# Mutating a nanobody against Anopheles odorant-binding protein 2

The nanobody covered a mostly helical surface of Anopheles odorant-binding protein 2, where hydrophobic side chains lay between polar residues and a charged loop. All structures and binding effects described here were predicted by computation, not measured in a laboratory.

Target sequence: MEQFRSECLRETGTTDDQIEQFNSPQSVQASHELRCYMYCMFRLHNVTRPNGELDLIDVYHAIPKQFNSIAMKVLAKCNKSTEPISDACERAYSHHRCWKETEPEHYHLF

Starting nanobody: QVQLVESGGGLVQAGGSLRLSCAASGFIDDIYMAAWYRQAPGKEREWVAAILIFGDYKKYADSVKGRFTISRDNAKNTVYLQMNSLKPEDTAVYYCYVPSDDGYWGQGTQVTVSA

In silico complex, binder last:
Amino acid sequence: MEQFRSECLRETGTTDDQIEQFNSPQSVQASHELRCYMYCMFRLHNVTRPNGELDLIDVYHAIPKQFNSIAMKVLAKCNKSTEPISDACERAYSHHRCWKETEPEHYHLF
Amino acid sequence: QVQLVESGGGLVQAGGSLRLSCAASGFIDDIYMAAWYRQAPGKEREWVAAILIFGDYKKYADSVKGRFTISRDNAKNTVYLQMNSLKPEDTAVYYCYVPSDDGYWGQGTQVTVSA
């Protein structure tokens, strides 16, 4: 987790302050750098398809078992909202925003 | 609170085909994904295939790609595994699985592929 985090901060130019600001309870806005950070983290965790889309089955297998029910509800709901988005950074952000809006009490950006 | 019942297993010669079914009943409104696992004697249970209940995304273990097809019929609350070009190494008990807080497993159905 921390090795990938550091790599993605460096790759995208995202700062720790931007991540902390996004973790504020009501914040849903993200700079382009932060959106690309979200995509970088998906890529390094190997949860993307060859076309850059999120592999929801791989994401499910990566989530701790105590969150399975919440995760599956969130993944199913949010999958449709990202389908028309072609840009990988914007698509990653659309997933994160939807996850945060759907389950704000369980959401945390690392 | 969800019951899963597998059916369609049996004895088949190598190169043959079988279609497994997994029917879900009970409180099924929160089912979003289903999977097939298998367990051969003396081995650990291994993932075979999974399907999202919404949309068309499915994924397979490398050992079954091109031979097995997972599908669903949401009107019947049923998931299928079409198994073609069967090999003796496909011999196993096949289990249906639905992830949730506790996870739900079916009782399993035996598939035996003879040389």

Numbering is sequential along each chain, not an antibody scheme. Each mutant was built from and compared with the parent sequence, the best design up to that point.

## Tyr57Asp

Binder Tyr57, in CDR2, lay against target Arg49, Asp55 and Ile57 and hydrogen-bonded to that aspartate. With Tyr57Asp, predicted affinity fell. No reliable pose emerged, but in this background the ring's contacts may have been hard to spare.

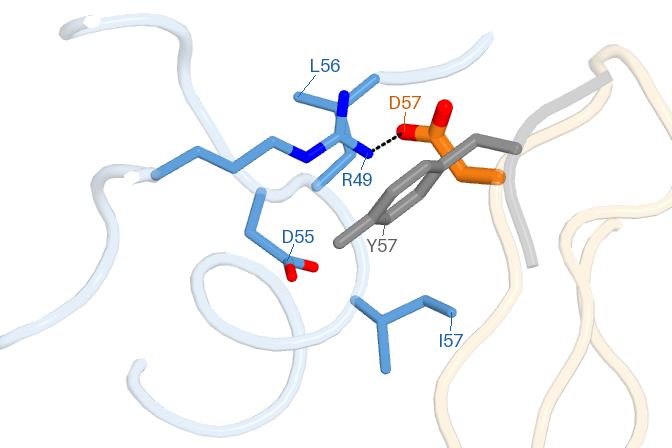
Tyr57Asp, with the old side chain gray, the new one orange, and target Arg49, Asp55, Leu56 and Ile57 blue. These views use one predicted model apiece and draw its polar contacts as dashes; only those that persist from model to model count as bonds in the text.

## Lys58Trp + Ser100Tyr

Binder Lys58 (CDR2) grazed target Ile57, and binder Ser100 (CDR3) grazed target Asn68 and Ser69. Swapped into the parent sequence, the pair left predicted binding about the same and was not kept. Both rings stayed peripheral, probably burying little surface, although binder Tyr37 gained a hydrogen bond to target Tyr60.

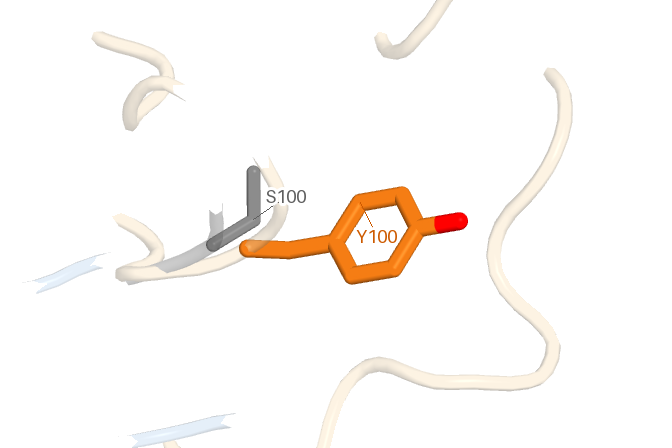
Ser100Tyr, with the old binder laid onto the new pose and no target residue close enough to draw.

## Pro99Tyr + Asp101Gly

In CDR3, Pro99 rested on target Tyr60, and Asp101 on target Ser69. The affinity prediction for this mutant came back sharply down. It could not be placed with confidence. Tyrosine may have been too bulky, or losing proline while adding glycine may have made the loop too flexible.

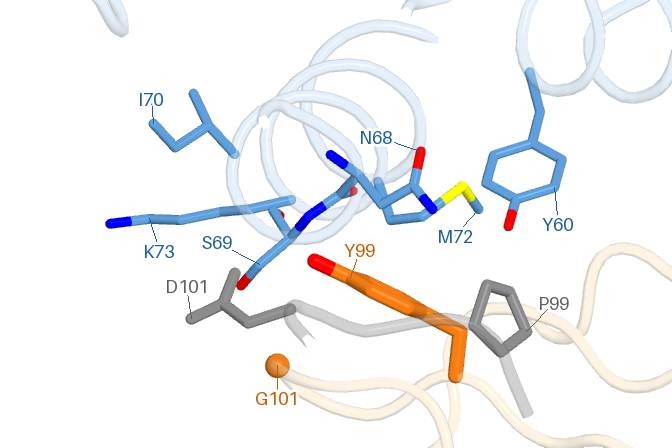
Pro99Tyr + Asp101Gly laid onto the earlier pose, near target Tyr60, Ser69 and Met72.

## Leu52Arg + Tyr57Ile

In CDR2, Leu52 touched target Leu56, while Tyr57 covered target Arg49, Asp55 and Ile57. The mutant's modelled grip loosened greatly. No dependable pose was found. A charge beside a hydrophobic residue was a plausible cost, as was losing the tyrosine's contacts.

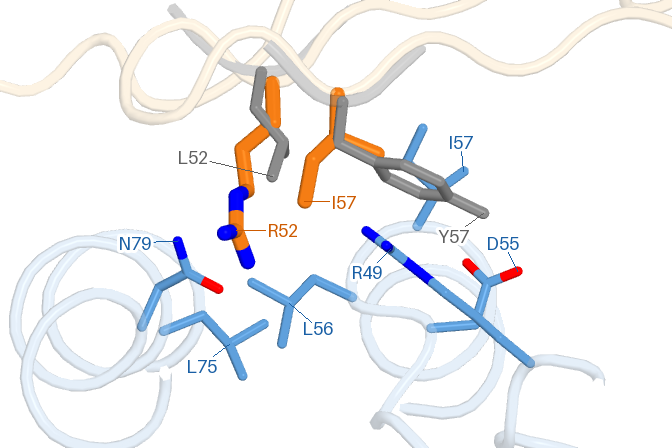
Leu52Arg + Tyr57Ile laid onto the earlier pose, near target Arg49, Asp55, Leu56 and Ile57.

## Asp102Arg

Binder Asp102, in CDR3, had no lasting contact with the target. Set against the parent sequence, Asp102Arg was predicted to be a much weaker binder. Its pose was uncertain, and direct contacts did not explain the loss.

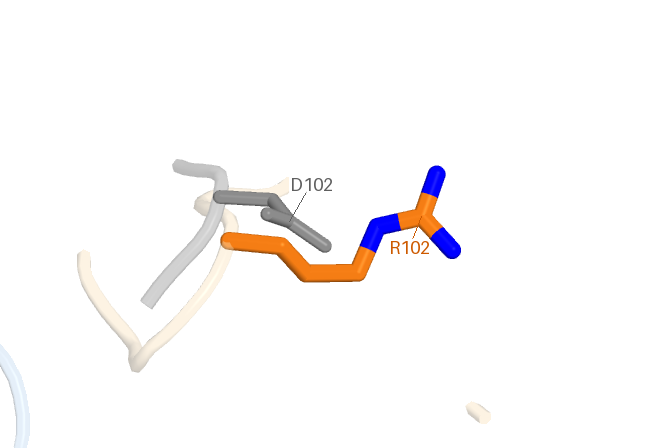
Asp102Arg, with no target residue close enough to draw.

## Tyr32Val + Pro99Leu

Binder Tyr32 (CDR1) leaned on target Ala76, and binder Pro99 on target Tyr60. Versus the parent sequence, the mutant was computed to bind about equally well and was set aside. Valine kept the alanine contact, leucine additionally reached target Ser69 and Met72, and binder Trp47 met target Ile57. Aliphatic side chains apparently fitted both sites, but extra contacts brought no clear gain.

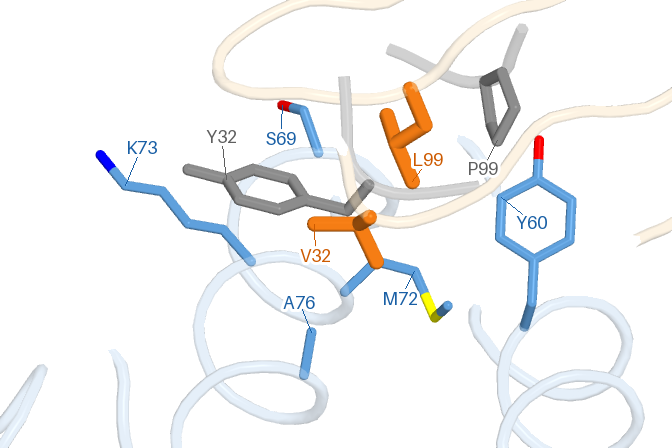
Tyr32Val + Pro99Leu near target Tyr60, Ser69, Met72 and Ala76.

## Lys59Arg

Binder Lys59, in CDR2, formed salt bridges with target Asp55 and Asp58 and lay along target Ile57. With Lys59Arg, predicted affinity fell steeply. No trustworthy pose remained. Arginine kept the charge, so its broad, flat tip may have fitted the two aspartates less well than lysine's compact amine.

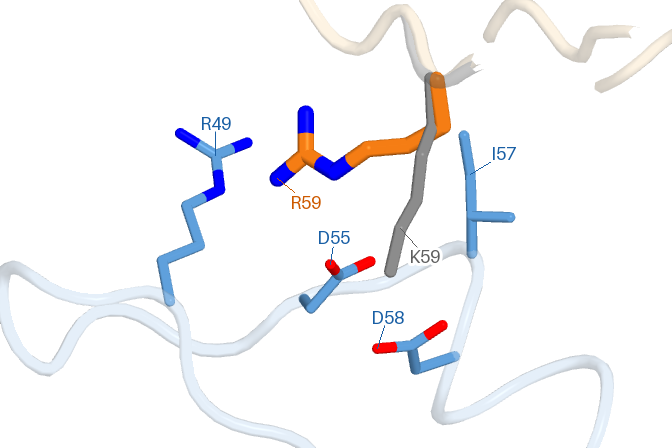
Lys59Arg laid onto the earlier pose, near target Asp55, Ile57 and Asp58.

## Gly55Asn + Tyr97Met

Binder Gly55 (CDR2) made no steady contact, and binder Tyr97 (CDR3) only brushed target Tyr60 and Asn68. Swapped in together, the mutations boosted predicted binding and were carried forward. Met97 settled against target Tyr60, while the new asparagine found no regular partner. Flexible methionine may have suited the target's ring better, though neither mutation was tested alone.

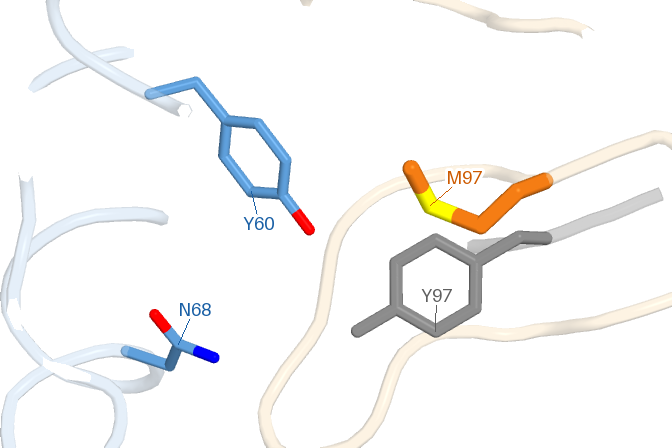
Tyr97Met near target Tyr60 and Asn68.

## Leu52Thr + Tyr57Phe

Binder Leu52 now touched target Leu56 and Ile57, and binder Tyr57 still hydrogen-bonded to target Asp55. The affinity prediction pointed far downward. The mutant lacked a reliable pose. Threonine offered less hydrophobic surface and phenylalanine had no hydroxyl, so either could have contributed.

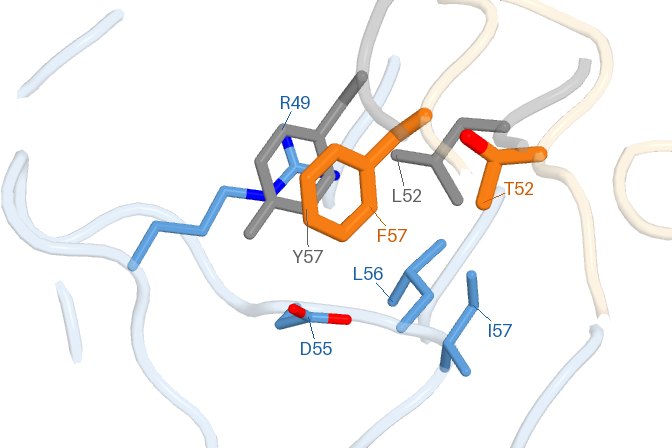
Leu52Thr + Tyr57Phe near target Arg49, Asp55, Leu56 and Ile57.

## Asp30Gly + Asp102His

Binder Asp30 (CDR1) skimmed target Ala76, while binder Asp102 had no stable target partner. The modelled grip neither tightened nor loosened appreciably, and the parent sequence stayed. Glycine still skimmed the alanine, and histidine just reached target Met72. This suggested that the earlier trouble at binder position 102 came from adding arginine more than from losing aspartate.

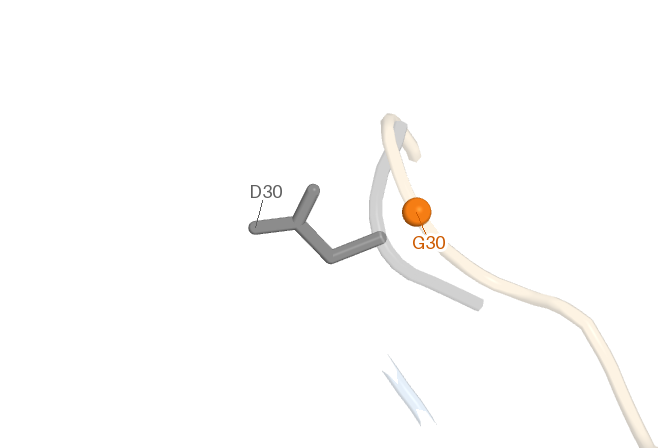
Asp30Gly, with the old binder laid onto the new pose and no target residue close enough to draw.

## Asp101Ser

Binder Asp101 sat against target Ser69. With Asp101Ser, predicted affinity stayed roughly where it was, and the mutation was not retained. Serine made the same contact, implying that the charge was dispensable.

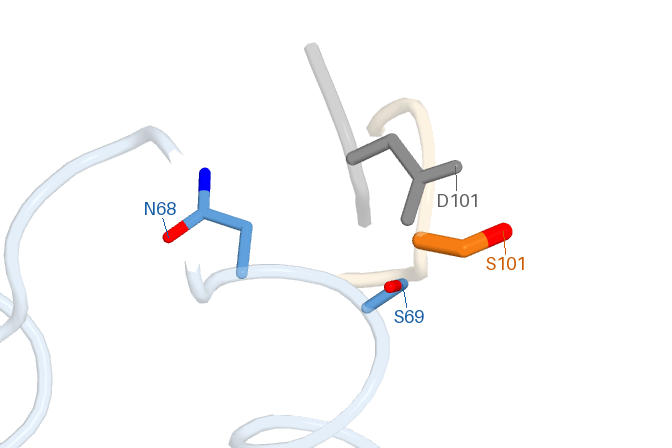
Asp101Ser near target Asn68 and Ser69.

## Tyr57Leu + Ser100Tyr

Binder Tyr57 held its contacts with target Arg49, Asp55 and Ile57, and binder Ser100 now made a backbone hydrogen bond to target Asn68. Introduced into the parent sequence, the pair severely impaired predicted binding. No convincing pose emerged. Since Ser100Tyr had been tolerated before, suspicion fell on the leucine, although the background had changed.

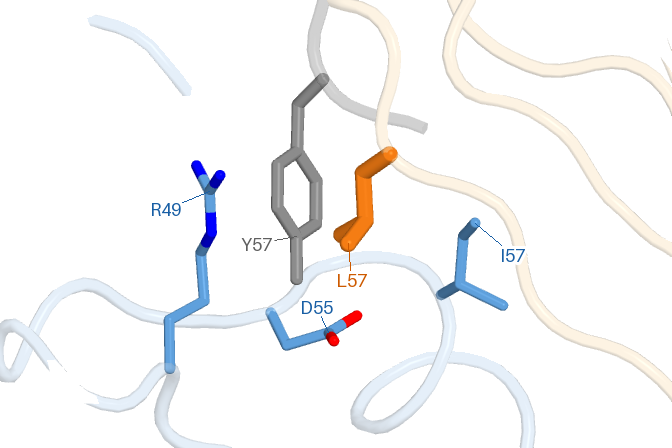
Tyr57Leu near target Arg49, Asp55 and Ile57.

## Tyr32Ile

Binder Tyr32 by now contacted target Met72, Leu75 and Ala76. Set against the parent sequence, Tyr32Ile was a roughly equivalent binder in the prediction and was not adopted. Isoleucine touched the same residues, so hydrophobic contact seemed sufficient without a ring.

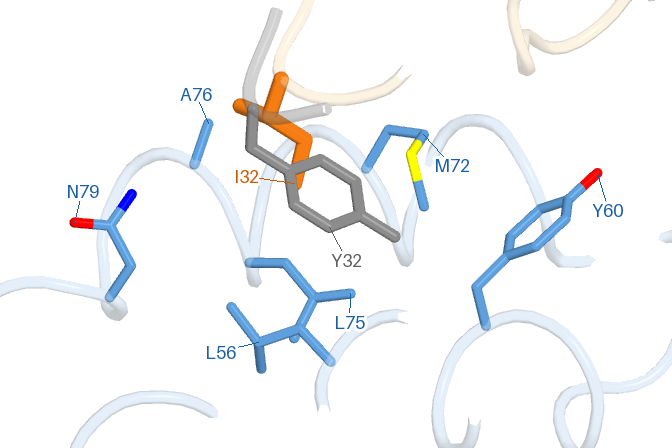
Tyr32Ile near target Met72, Leu75 and Ala76.

## Pro99Val + Gly103Thr

In CDR3, Pro99 lay on target Tyr60 and Met72, while Gly103 had no persistent contact. Versus the parent sequence, the mutant was predicted to bind better, and both mutations were kept. Valine added contact with target Ser69, which threonine also brushed. Binder Asp102 gained a backbone hydrogen bond to that serine, and binder Met33 pressed against target Met72. The two β-branched residues may have reshaped the loop, but their contributions could not be separated.

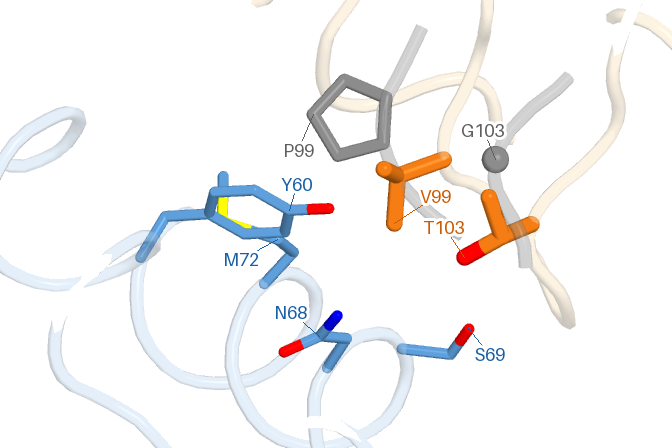
Pro99Val + Gly103Thr near target Tyr60, Asn68, Ser69 and Met72.

## Phe54Leu + Tyr57Arg

In CDR2, Phe54 spanned target Leu56, Ala76 and Asn79, and Tyr57 covered target Arg49, Asp55 and Ile57. Predicted affinity came back far lower. Leucine only grazed the alanine. Arginine formed a salt bridge with target Asp55 but sat near the like charge of target Arg49. Elsewhere, binder Tyr32 lost target Met72, while binder Met33 gained target Ile57. Lost packing and repulsion probably outweighed the gains.

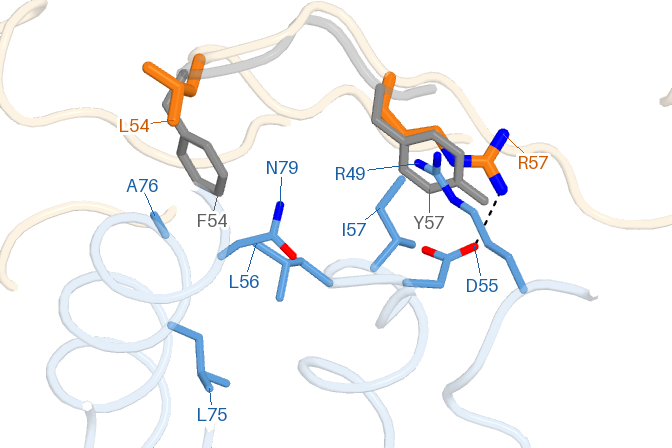
Phe54Leu + Tyr57Arg near target Arg49, Asp55, Leu56, Ala76 and Asn79.

## Tyr57Asp

Binder Tyr57 still lay against target Arg49, Asp55 and Ile57, with its hydrogen bond intact. The modelled grip of the Tyr57Asp mutant tightened, and it became the parent sequence. The aspartate traded the ring's contacts for a salt bridge with target Arg49. The same mutation had set back the starting design. Perhaps the intervening mutations held the nanobody well enough for this charge pair to pay off.

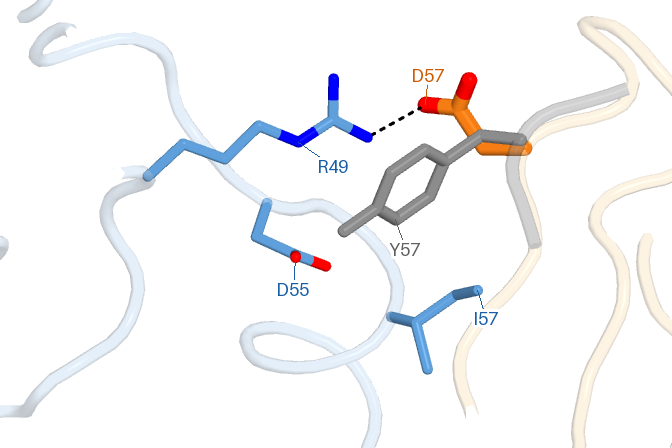
Tyr57Asp near target Arg49, Asp55 and Ile57.

## The resulting design

The best design carried Gly55Asn + Tyr57Asp + Tyr97Met + Pro99Val + Gly103Thr. It was predicted to bind far better than the starting nanobody, with moderate confidence in the modelled interface.

Final sequence: QVQLVESGGGLVQAGGSLRLSCAASGFIDDIYMAAWYRQAPGKEREWVAAILIFNDDKKYADSVKGRFTISRDNAKNTVYLQMNSLKPEDTAVYYCMVVSDDTYWGQGTQVTVSA

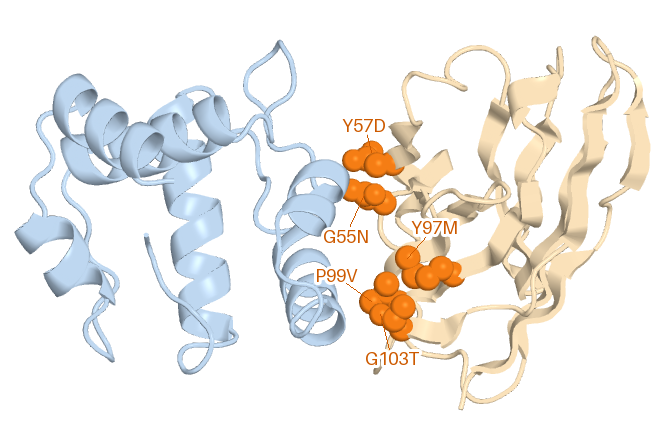
The whole final complex, with the target pale blue, the binder pale orange and the mutated side chains as orange spheres.

## What the predictions favored

At the target's charged patch, the predictions favored binder Lys59 bridging target Asp55 and Asp58. Binder Asp57 opposite target Arg49 was favored in the design already carrying the other four mutations, whereas the starting design did better with tyrosine.

Along the helices, they favored hydrophobic cover. Binder Leu52 lay on target Leu56 and Ile57, binder Phe54 reached from target Leu56 to Asn79, and binder Met33 and Val99 met target Tyr60 and Met72. Binder position 32 accepted aromatic or branched aliphatic side chains. Met97 with Asn55, and Val99 with Thr103, were supported only as pairs in the binder. Hydrogen bonds completed the final interface, from binder Asn55 to target Asn79 and through backbone contacts between binder residues 100 to 102 and target Ser69.

The predictions disfavored arginine at binder positions 59 and 102. With less certainty, because the mutations came in pairs, they also argued against polar or charged residues at binder position 52, leucine at 54, arginine or purely hydrophobic residues at 57, and tyrosine at 99 combined with glycine at 101.